The target is a winged helix domain-containing protein of the homologous-pairing protein 2 family. The site spans its N-terminal loop, neighbouring helices and the loops between them, mixing acidic side chains with hydrophobic patches.

Target sequence: MADSQANSVPRQPGEPPPEQVYAEMNPCEPYSVSNIVDTFEDTSRWTVQRRLNTLVEDGKISKKKHGENRVSYWIPK

Starting antibody Fv: VH: EVQLVESGGVLVKPGGSLKLSCAASGFTFKDHGMSWVRQTPEKRLEWVATIKKKKGRQYYTDDVKGRFTVSRDNARNNLFLQMSHLRSEDTGIYYCSRSQYRFYLDFWGRGTTLTVSS VL: DIQMTQSPTSLSVSVGETVTITCRISENVYNSLAWYQQKEGKSPQLLVYAASNLLDGVPSRFSGSGSGTQYSLKINSLQSEDFGNYYCQHSIHRRLTFGGGTKVEIK

In silico complex, binder last:
Amino acid sequence: MADSQANSVPRQPGEPPPEQVYAEMNPCEPYSVSNIVDTFEDTSRWTVQRRLNTLVEDGKISKKKHGENRVSYWIPK
Amino acid sequence: EVQLVESGGVLVKPGGSLKLSCAASGFTFKDHGMSWVRQTPEKRLEWVATIKKKKGRQYYTDDVKGRFTVSRDNARNNLFLQMSHLRSEDTGIYYCSRSQYRFYLDFWGRGTTLTVSS
Amino acid sequence: DIQMTQSPTSLSVSVGETVTITCRISENVYNSLAWYQQKEGKSPQLLVYAASNLLDGVPSRFSGSGSGTQYSLKINSLQSEDFGNYYCQHSIHRRLTFGGGTKVEIK
């Protein structure tokens, strides 16, 4: 009975897999963590940071520090 | 139960302005993203705007940027769409919808009809 | 720009027949795809999210499938209450894009 009245998408904890983070990036464009966070309705900065780090470790994207507190990620050519 | 009720759709001349409202109930409004979707007379569905939860960012389809503003009043559980410089192509049924995770629209209102005509 | 093609545009079918509606996208959307049903005079209703997850309360004769750039909605043994318009939707790059729709009508 209660399950027949639940016509909503279950709330997800905002744990997108790395490939969904990758899908939000266009080649050769720089992205911040905040740029990627904005492409999801509900996910944490920390989760997105972990996904980006996984993609860097796997060689799928590159990372660059811009001095003090700015980091960019991008899909290389 | 989730309810979304749109209002404010009327006949307006080209170049005119109008504000649509959506009254929400049955869920914690401030904790959910909201979207406006319109349906043309040809029955096509076109996304118009999204506002993320709380005082989140607003996103618009390209052809309404600079003309439409989506906003929310979390204290009164209302979603708004302020429209200006209306064109005949803006004619349609405007639906208020609740957005989830990958912007799946799990609840829709009944819609309010806007006609932009000379 | 991401292109999205929904086919067929319309179907005339009898009760009990099986229907398949297809949505093709010019990019991989990684299962970020939904299906909606709109009955005459009503607003759209979500049927399937994340390509294959059926919302609670949606009859089990509906199923979503696909991956990558091609996704399908299947209706097994169509019932009289299933006619109406069907739409796919994806939301990659913060843009919500709907397919052109498929009108399913009873022969």

Every structure and outcome here comes from computation, with no affinity measured. Numbering runs sequentially along each chain. Binder residues carry VH or VL, and residues without a prefix belong to the target. Each trial is compared with the current lead, initially the starting design.

## Trial 1

What happens when VH Y59P + Y101E removes two tyrosines? The pair is predicted to diminish binding. VH Tyr101 lies against Gln12 and hydrogen-bonds to Gln20, while VH Tyr59 only grazes Asp38. The variant has no reliable pose, but glutamate may be a poor substitute for a ring near this acidic surface.

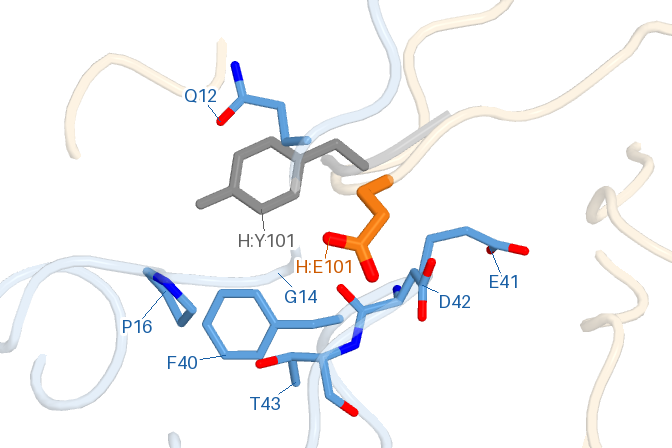
VH Y101E is overlaid on the earlier pose near Gln12, Phe40 and Asp42, with the old side chain gray, the new orange and target residues blue. Throughout, dashed lines are the polar contacts of just the one model drawn; only those that persist from model to model count as bonds in the text.

## Trial 2

How does VH G33E + F103Y with VL Y49L fare? Predicted binding is about unchanged, so the current lead stays. The ring at VH 103 trades Phe40 and Glu41 for Gln20 and Ala23, hydrogen-bonding to the Gln20 backbone. VL Leu49 keeps Val9 but loses Pro10, and VH Glu33 finds no lasting partner. Gains and losses may cancel.

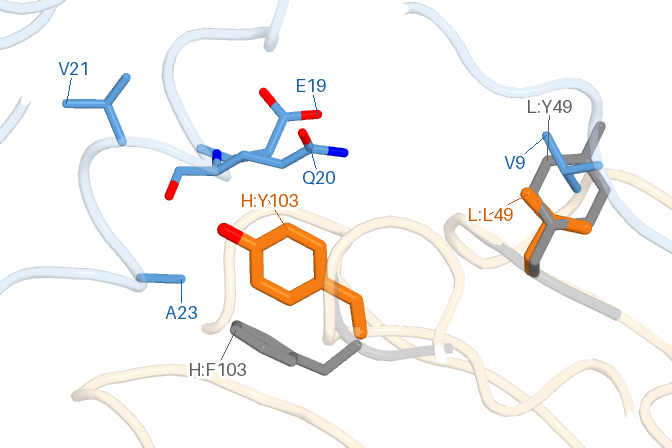
VH F103Y and VL Y49L appear near Val9, Gln20 and Ala23, with the old binder overlaid on the new pose.

## Trial 3

What follows from VH D106T with VL Y49I + I92R? These changes are predicted to diminish binding. In the current lead, VH Asp106 hydrogen-bonds to the Val9 backbone, VL Tyr49 covers Val9 and Pro10, and VL Ile92 meets Ala23. The variant cannot be placed confidently, perhaps because two supports for the target's N-terminal loop change together.

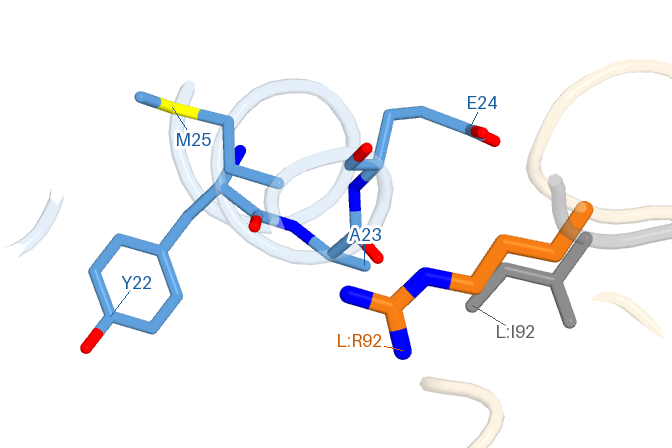
VL I92R is overlaid on the earlier pose beside Tyr22, Ala23 and Glu24.

## Trial 4

What does VH G33I with VL L55N + I92W do? It is predicted to diminish binding sharply, and no dependable pose emerges. VL Leu55 rests against Asn7 and Ser8, a fit that polar asparagine may not preserve. The other changes add bulk where VH Gly33 skims Glu41 and VL Ile92 touches Ala23, so crowding is also possible.

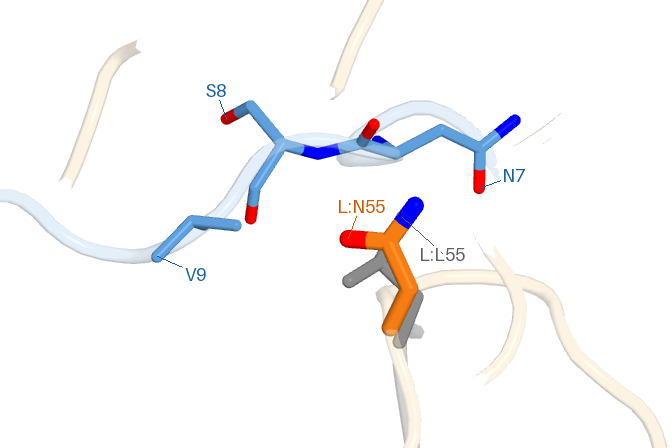
VL L55N is overlaid on the earlier pose beside Asn7, Ser8 and Val9.

## Trial 5

Where does VH Q100E with VL N28Y + S32N take the design? The combination is predicted to boost binding and becomes the current lead. VH Gln100 touches Val9, whereas its glutamate replacement forms a salt bridge with Arg11. VL Tyr28 reaches Lys60 from a previously idle position. VL Asn32 replaces a glancing contact at Gln20 with packing and a backbone hydrogen bond at Glu19. Each new side chain finds a partner, so any could contribute.

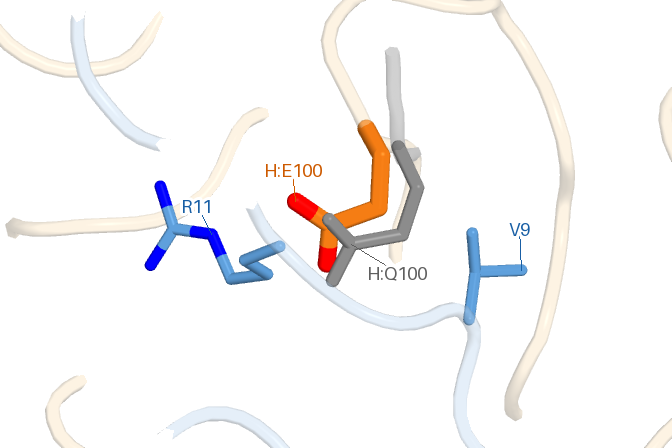
VH Q100E appears beside Val9 and Arg11, with the old binder overlaid on the new pose.

## Trial 6

What comes of VH K53R with VL H93F? The pair is predicted to boost binding, and both changes carry forward. VL Phe93 gives up histidine's hydrogen bond to the Met25 backbone but keeps Pro27 and adds Ile75, hydrophobic partners suited to a nonpolar ring. VH Arg53 retains the Asp42 salt bridge, loses a backbone bond to Glu41 and stays near the like-charged Arg11. The added packing is a plausible explanation, though neither change is tested alone.

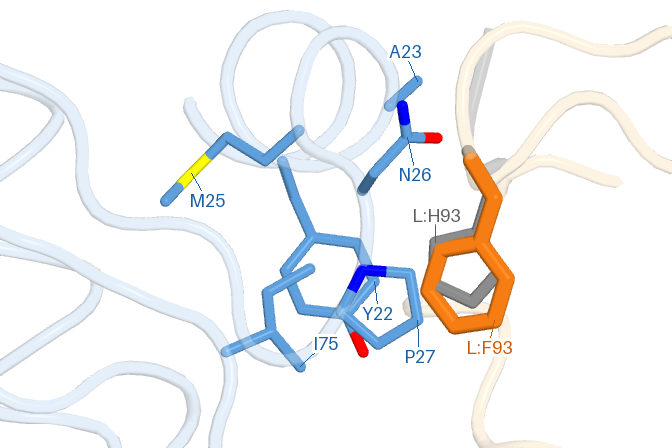
VL H93F is shown with Met25, Pro27 and Ile75.

## Trial 7

How does the interface respond to VH K55E with VL L55F? Binding is predicted to diminish greatly, with no trustworthy pose. VH Lys55 sits at the edge of Glu41, where a glutamate could be repelled. Phenylalanine may also be too bulky for the place VL Leu55 occupies against Asn7 and Ser8.

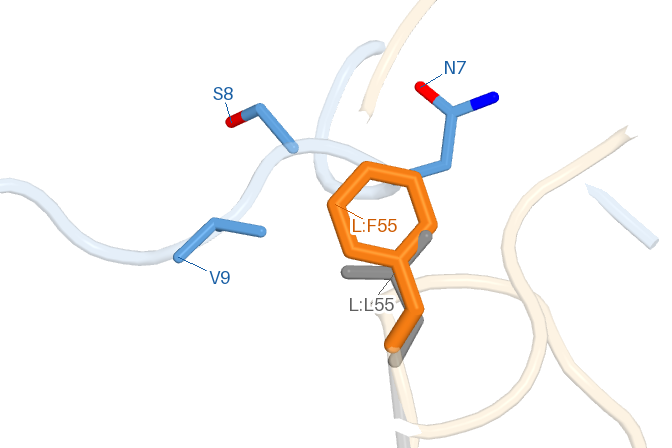
VL L55F is overlaid on the earlier pose near Asn7, Ser8 and Val9.

## Trial 8

What is the effect of VH K52N with VL F93L? Together they are predicted to diminish binding substantially. VH Lys52 forms a salt bridge with Glu24 and bonds to the Thr39 backbone; neutral asparagine instead meets Glu41 and the Asp38 backbone. VL Leu93 leaves Pro27 and Ile75 for Glu24, Met25 and Asn26. The new contacts apparently cannot replace a charge pair and a hydrophobic patch.

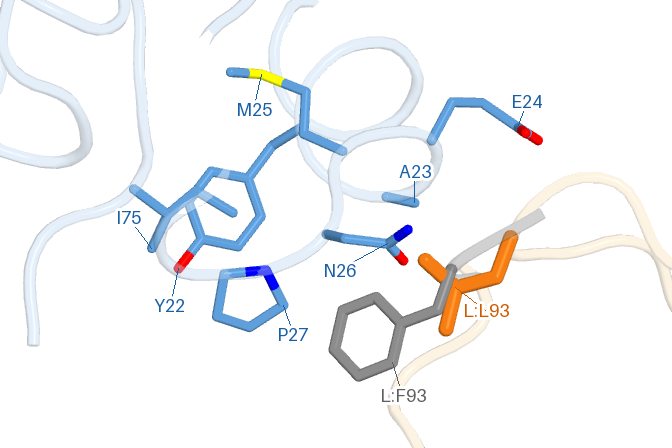
VL F93L is shown among Glu24, Asn26, Pro27 and Ile75.

## Trial 9

What if VH F103Y accompanies VL N32S + F93K? This set is predicted to diminish binding. The pose shifts, and the ring at VH 103 moves from Ala23 to Phe40 and Glu41. VL Ser32 exchanges Glu19 for Gln20, VL Lys93 exchanges Pro27 and Ile75 for Glu24 and Asn26, and VH Lys52 loses its Glu24 salt bridge. The cost may therefore extend beyond the changed residues.

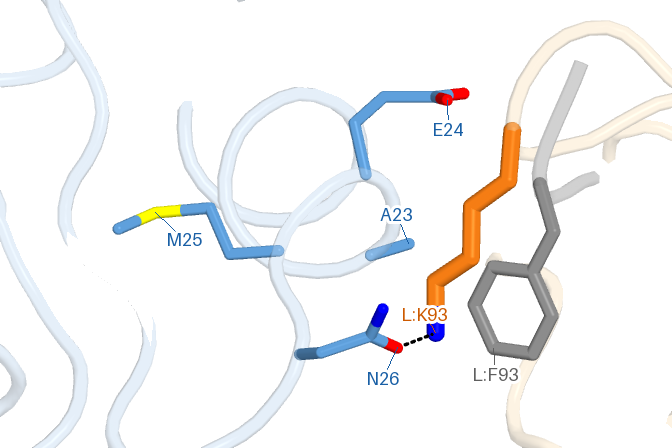
VL F93K appears near Glu24 and Asn26, with the old binder overlaid on the new pose.

## Trial 10

How does VH R102K + D106R compare? It is predicted to diminish binding severely and yields no reliable pose. VH Arg102 only brushes Gln20 here, but VH Asp106 nestles against Ser8 and Val9 and bonds to the latter's backbone. Arginine is longer and cannot accept a hydrogen bond as aspartate does, which may disrupt that fit.

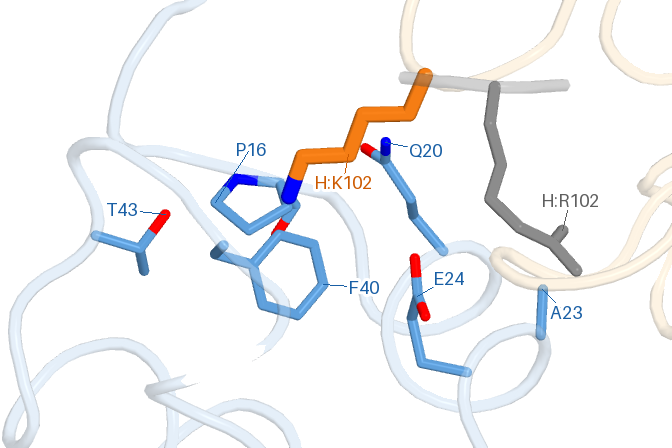
VH R102K is overlaid on the earlier pose near Gln20, Ala23 and Glu24.

## Trial 11

What results from VH H32Y + S99G with VL R94K? The trio is predicted to boost binding strongly and becomes the current lead. VH Tyr32 lies against Arg11 as histidine does, and VH 99 has no stable target contact before or after. VL Lys94 keeps its backbone bond to Ala23 and its Glu24 packing, loses a bond to the Glu24 backbone and adds Asn26.

These modest differences do not explain so large a gain. Elsewhere, VH Tyr101 leaves Gln20 for Phe40 and the Gly14 backbone, and VH Tyr59 settles against Glu24. Glycine might let VH CDR-H3 rearrange, but its role is not isolated.

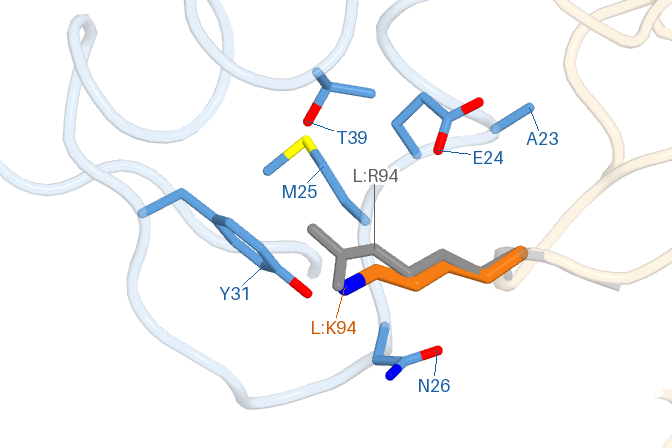
VL R94K is shown with Ala23, Glu24 and Asn26.

## Trial 12

What do the rings introduced by VH K54Y with VL L55Y + K94H do? They are predicted to diminish binding markedly, leaving the pose uncertain. VH Lys54 and VL Lys94 lie against Glu41 and Glu24 respectively, so replacing them may weaken charge complementarity. Tyrosine could also crowd the stretch from Asn7 to Val9 that VL Leu55 touches.

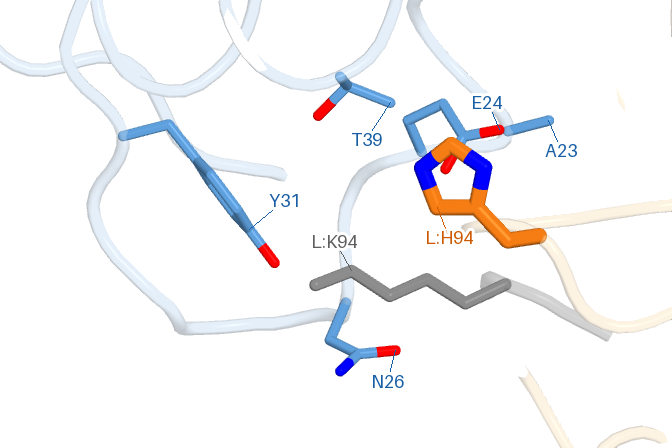
VL K94H is overlaid on the earlier pose near Ala23, Glu24 and Asn26.

## Trial 13

How does VH R98S + R102K + F107Y turn out? Binding is predicted to diminish steeply. VH Arg98 hydrogen-bonds to Ser8, and VH Arg102 engages Glu24 and the Ala23 backbone, but neither replacement holds a steady contact. VH Tyr107 keeps Ser8 and loses Asn7. Lysine preserves the charge at VH 102, so arginine's reach and broad hydrogen-bonding group may matter there.

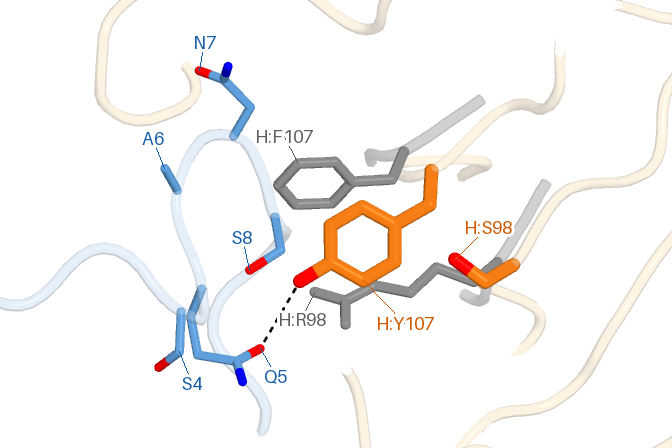
VH R98S + F107Y is shown beside Ala6, Asn7 and Ser8.

## Trial 14

What about VH Y101R with VL A50V + F93L? The changes are predicted to diminish binding greatly, and the variant has no convincing placement. VH Tyr101 contacts Phe40 and bonds to Asp42 and the Gly14 backbone, while VL Phe93 covers Pro27 and Ile75. Losing both rings plausibly loosens two separate patches. VL Ala50 scarcely reaches Glu19, leaving valine's role unclear.

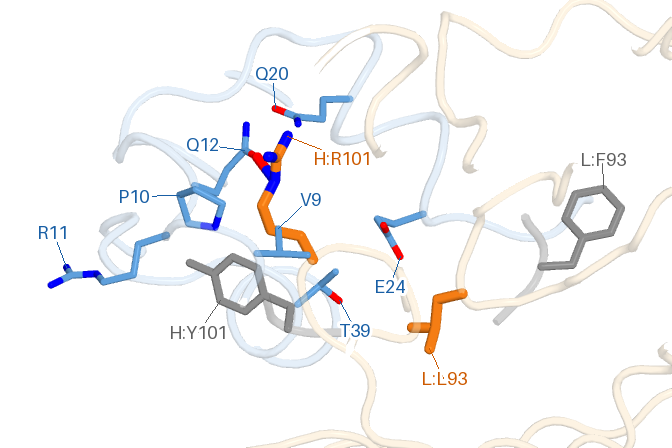
VH Y101R and VL F93L are shown with Arg11, Gln12, Gln20 and Glu24.

## Trial 15

Which way does VH K55L + F107W with VL Y28Q move the design? It is predicted to diminish binding heavily, with no settled pose. VH Lys55 now forms a salt bridge with Asp38, which leucine cannot make. Tryptophan may overfill the place of VH Phe107 against Asn7 and Ser8, and glutamine lacks the flat face VL Tyr28 can offer Lys60.

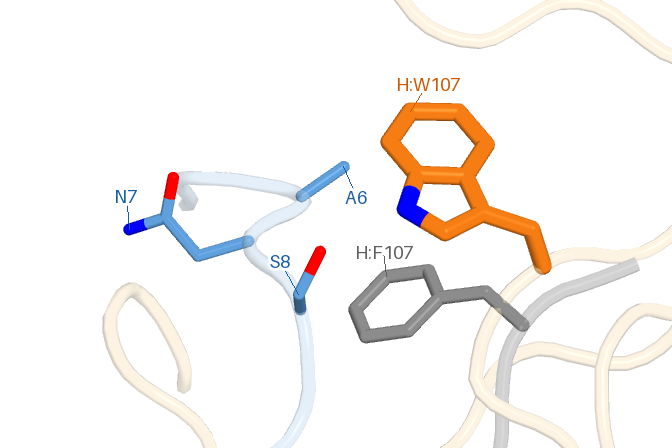
VH F107W is shown beside Ala6, Asn7 and Ser8.

## Trial 16

What happens with VH F103Q and VL V29N + D56W? This combination is predicted to diminish binding sharply, and its pose is unresolved. Glutamine removes the ring that VH Phe103 sets against Gln20, Ala23 and Glu24. VL Val29 has no regular target partner and VL Asp56 only skirts Ala6 and Asn7, though replacing them could alter loop shape or add crowding.

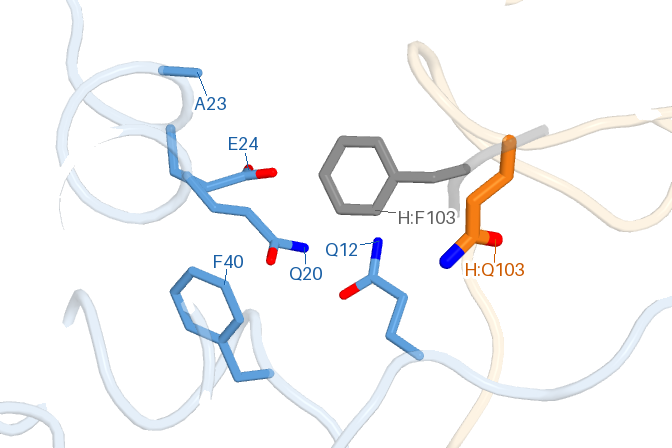
VH F103Q is shown among Gln20, Ala23 and Glu24.

## Trial 17

How does VH F103L with VL Y28F + I92P perform? These changes are predicted to diminish binding by a wide margin. VH Leu103 retains Gln20 but loses Ala23 and Glu24. VL Phe28 keeps Lys60 without the backbone bond to Tyr22, and VL Pro92 gives up isoleucine's Tyr22 packing. All three loosen contact with one helix, suggesting that shape matters as well as hydrophobicity.

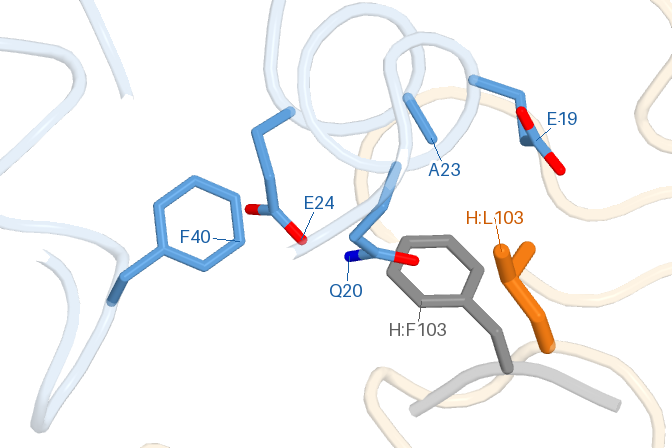
VH F103L is shown with Glu19, Gln20, Ala23 and Glu24.

## Trial 18

What does VH K55E + R57K + F107Y bring? Binding is predicted to diminish greatly. VH Glu55 loses lysine's contacts with Asp38 and Glu41, and VH Lys57 loses arginine's faint touch on that stretch. VH Tyr107 gives up Asn7 but gains hydrogen bonds to Ser8 and the Ala6 backbone. Those gains seem insufficient to offset the losses around the acidic patch.

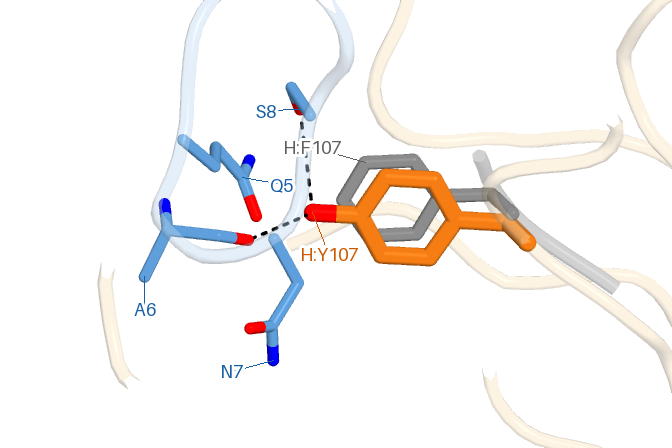
VH F107Y is shown beside Ala6, Asn7 and Ser8.

## The resulting design

The best design is the one from trial 11, carrying VH H32Y + K53R + S99G + Q100E and VL N28Y + S32N + H93F + R94K. Together these changes are predicted to boost binding greatly over the start, and the modelled interface is confident.

Final sequence: VH: EVQLVESGGVLVKPGGSLKLSCAASGFTFKDYGMSWVRQTPEKRLEWVATIKRKKGRQYYTDDVKGRFTVSRDNARNNLFLQMSHLRSEDTGIYYCSRGEYRFYLDFWGRGTTLTVSS VL: DIQMTQSPTSLSVSVGETVTITCRISEYVYNNLAWYQQKEGKSPQLLVYAASNLLDGVPSRFSGSGSGTQYSLKINSLQSEDFGNYYCQHSIFKRLTFGGGTKVEIK

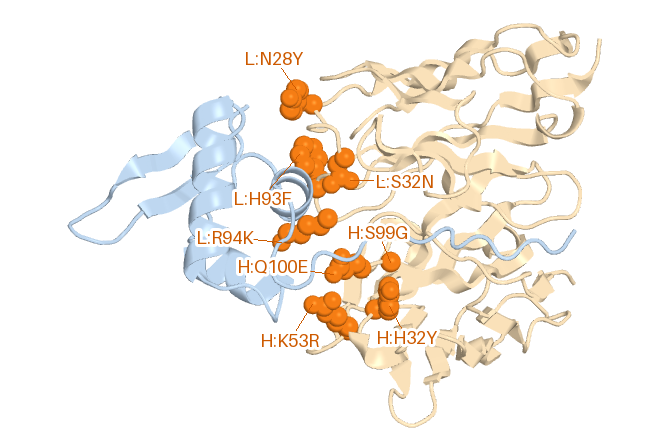
The whole final complex shows the target in pale blue, the binder in pale orange and side chains that differ from the start as orange spheres.

## What the target wants

The predictions favor positive side chains facing the acidic surface: VH Lys52 and VH Arg102 at Glu24, VH Lys55 at Asp38, and VH Arg53 at Asp42. Arg11 invites the opposite charge, supplied by VH Glu100, with VH Tyr32 alongside.

They also favor well-fitted rings, with VH Tyr101 at Phe40, VH Phe103 at Ala23, VL Phe93 at Pro27 and Ile75, and VL Tyr28 and VL Tyr30 around Tyr22 and Lys60. VL Ile92 adds packing at Tyr22, and VL Asn32 bonds to the Glu19 backbone. Along the target's N-terminal loop, the preferred design combines hydrogen bonds from VH Arg98 and VH Asp106 with packing from VH Phe107, VL Tyr49 and VL Leu55.

Because every trial combines changes, preferences at single positions remain inferences. With that caution, the predictions argue against neutralizing or reversing the lysines of VH CDR-H2, removing the rings at VH 101, VH 103 or VL 93, and replacing VL Leu55 with a polar or aromatic side chain.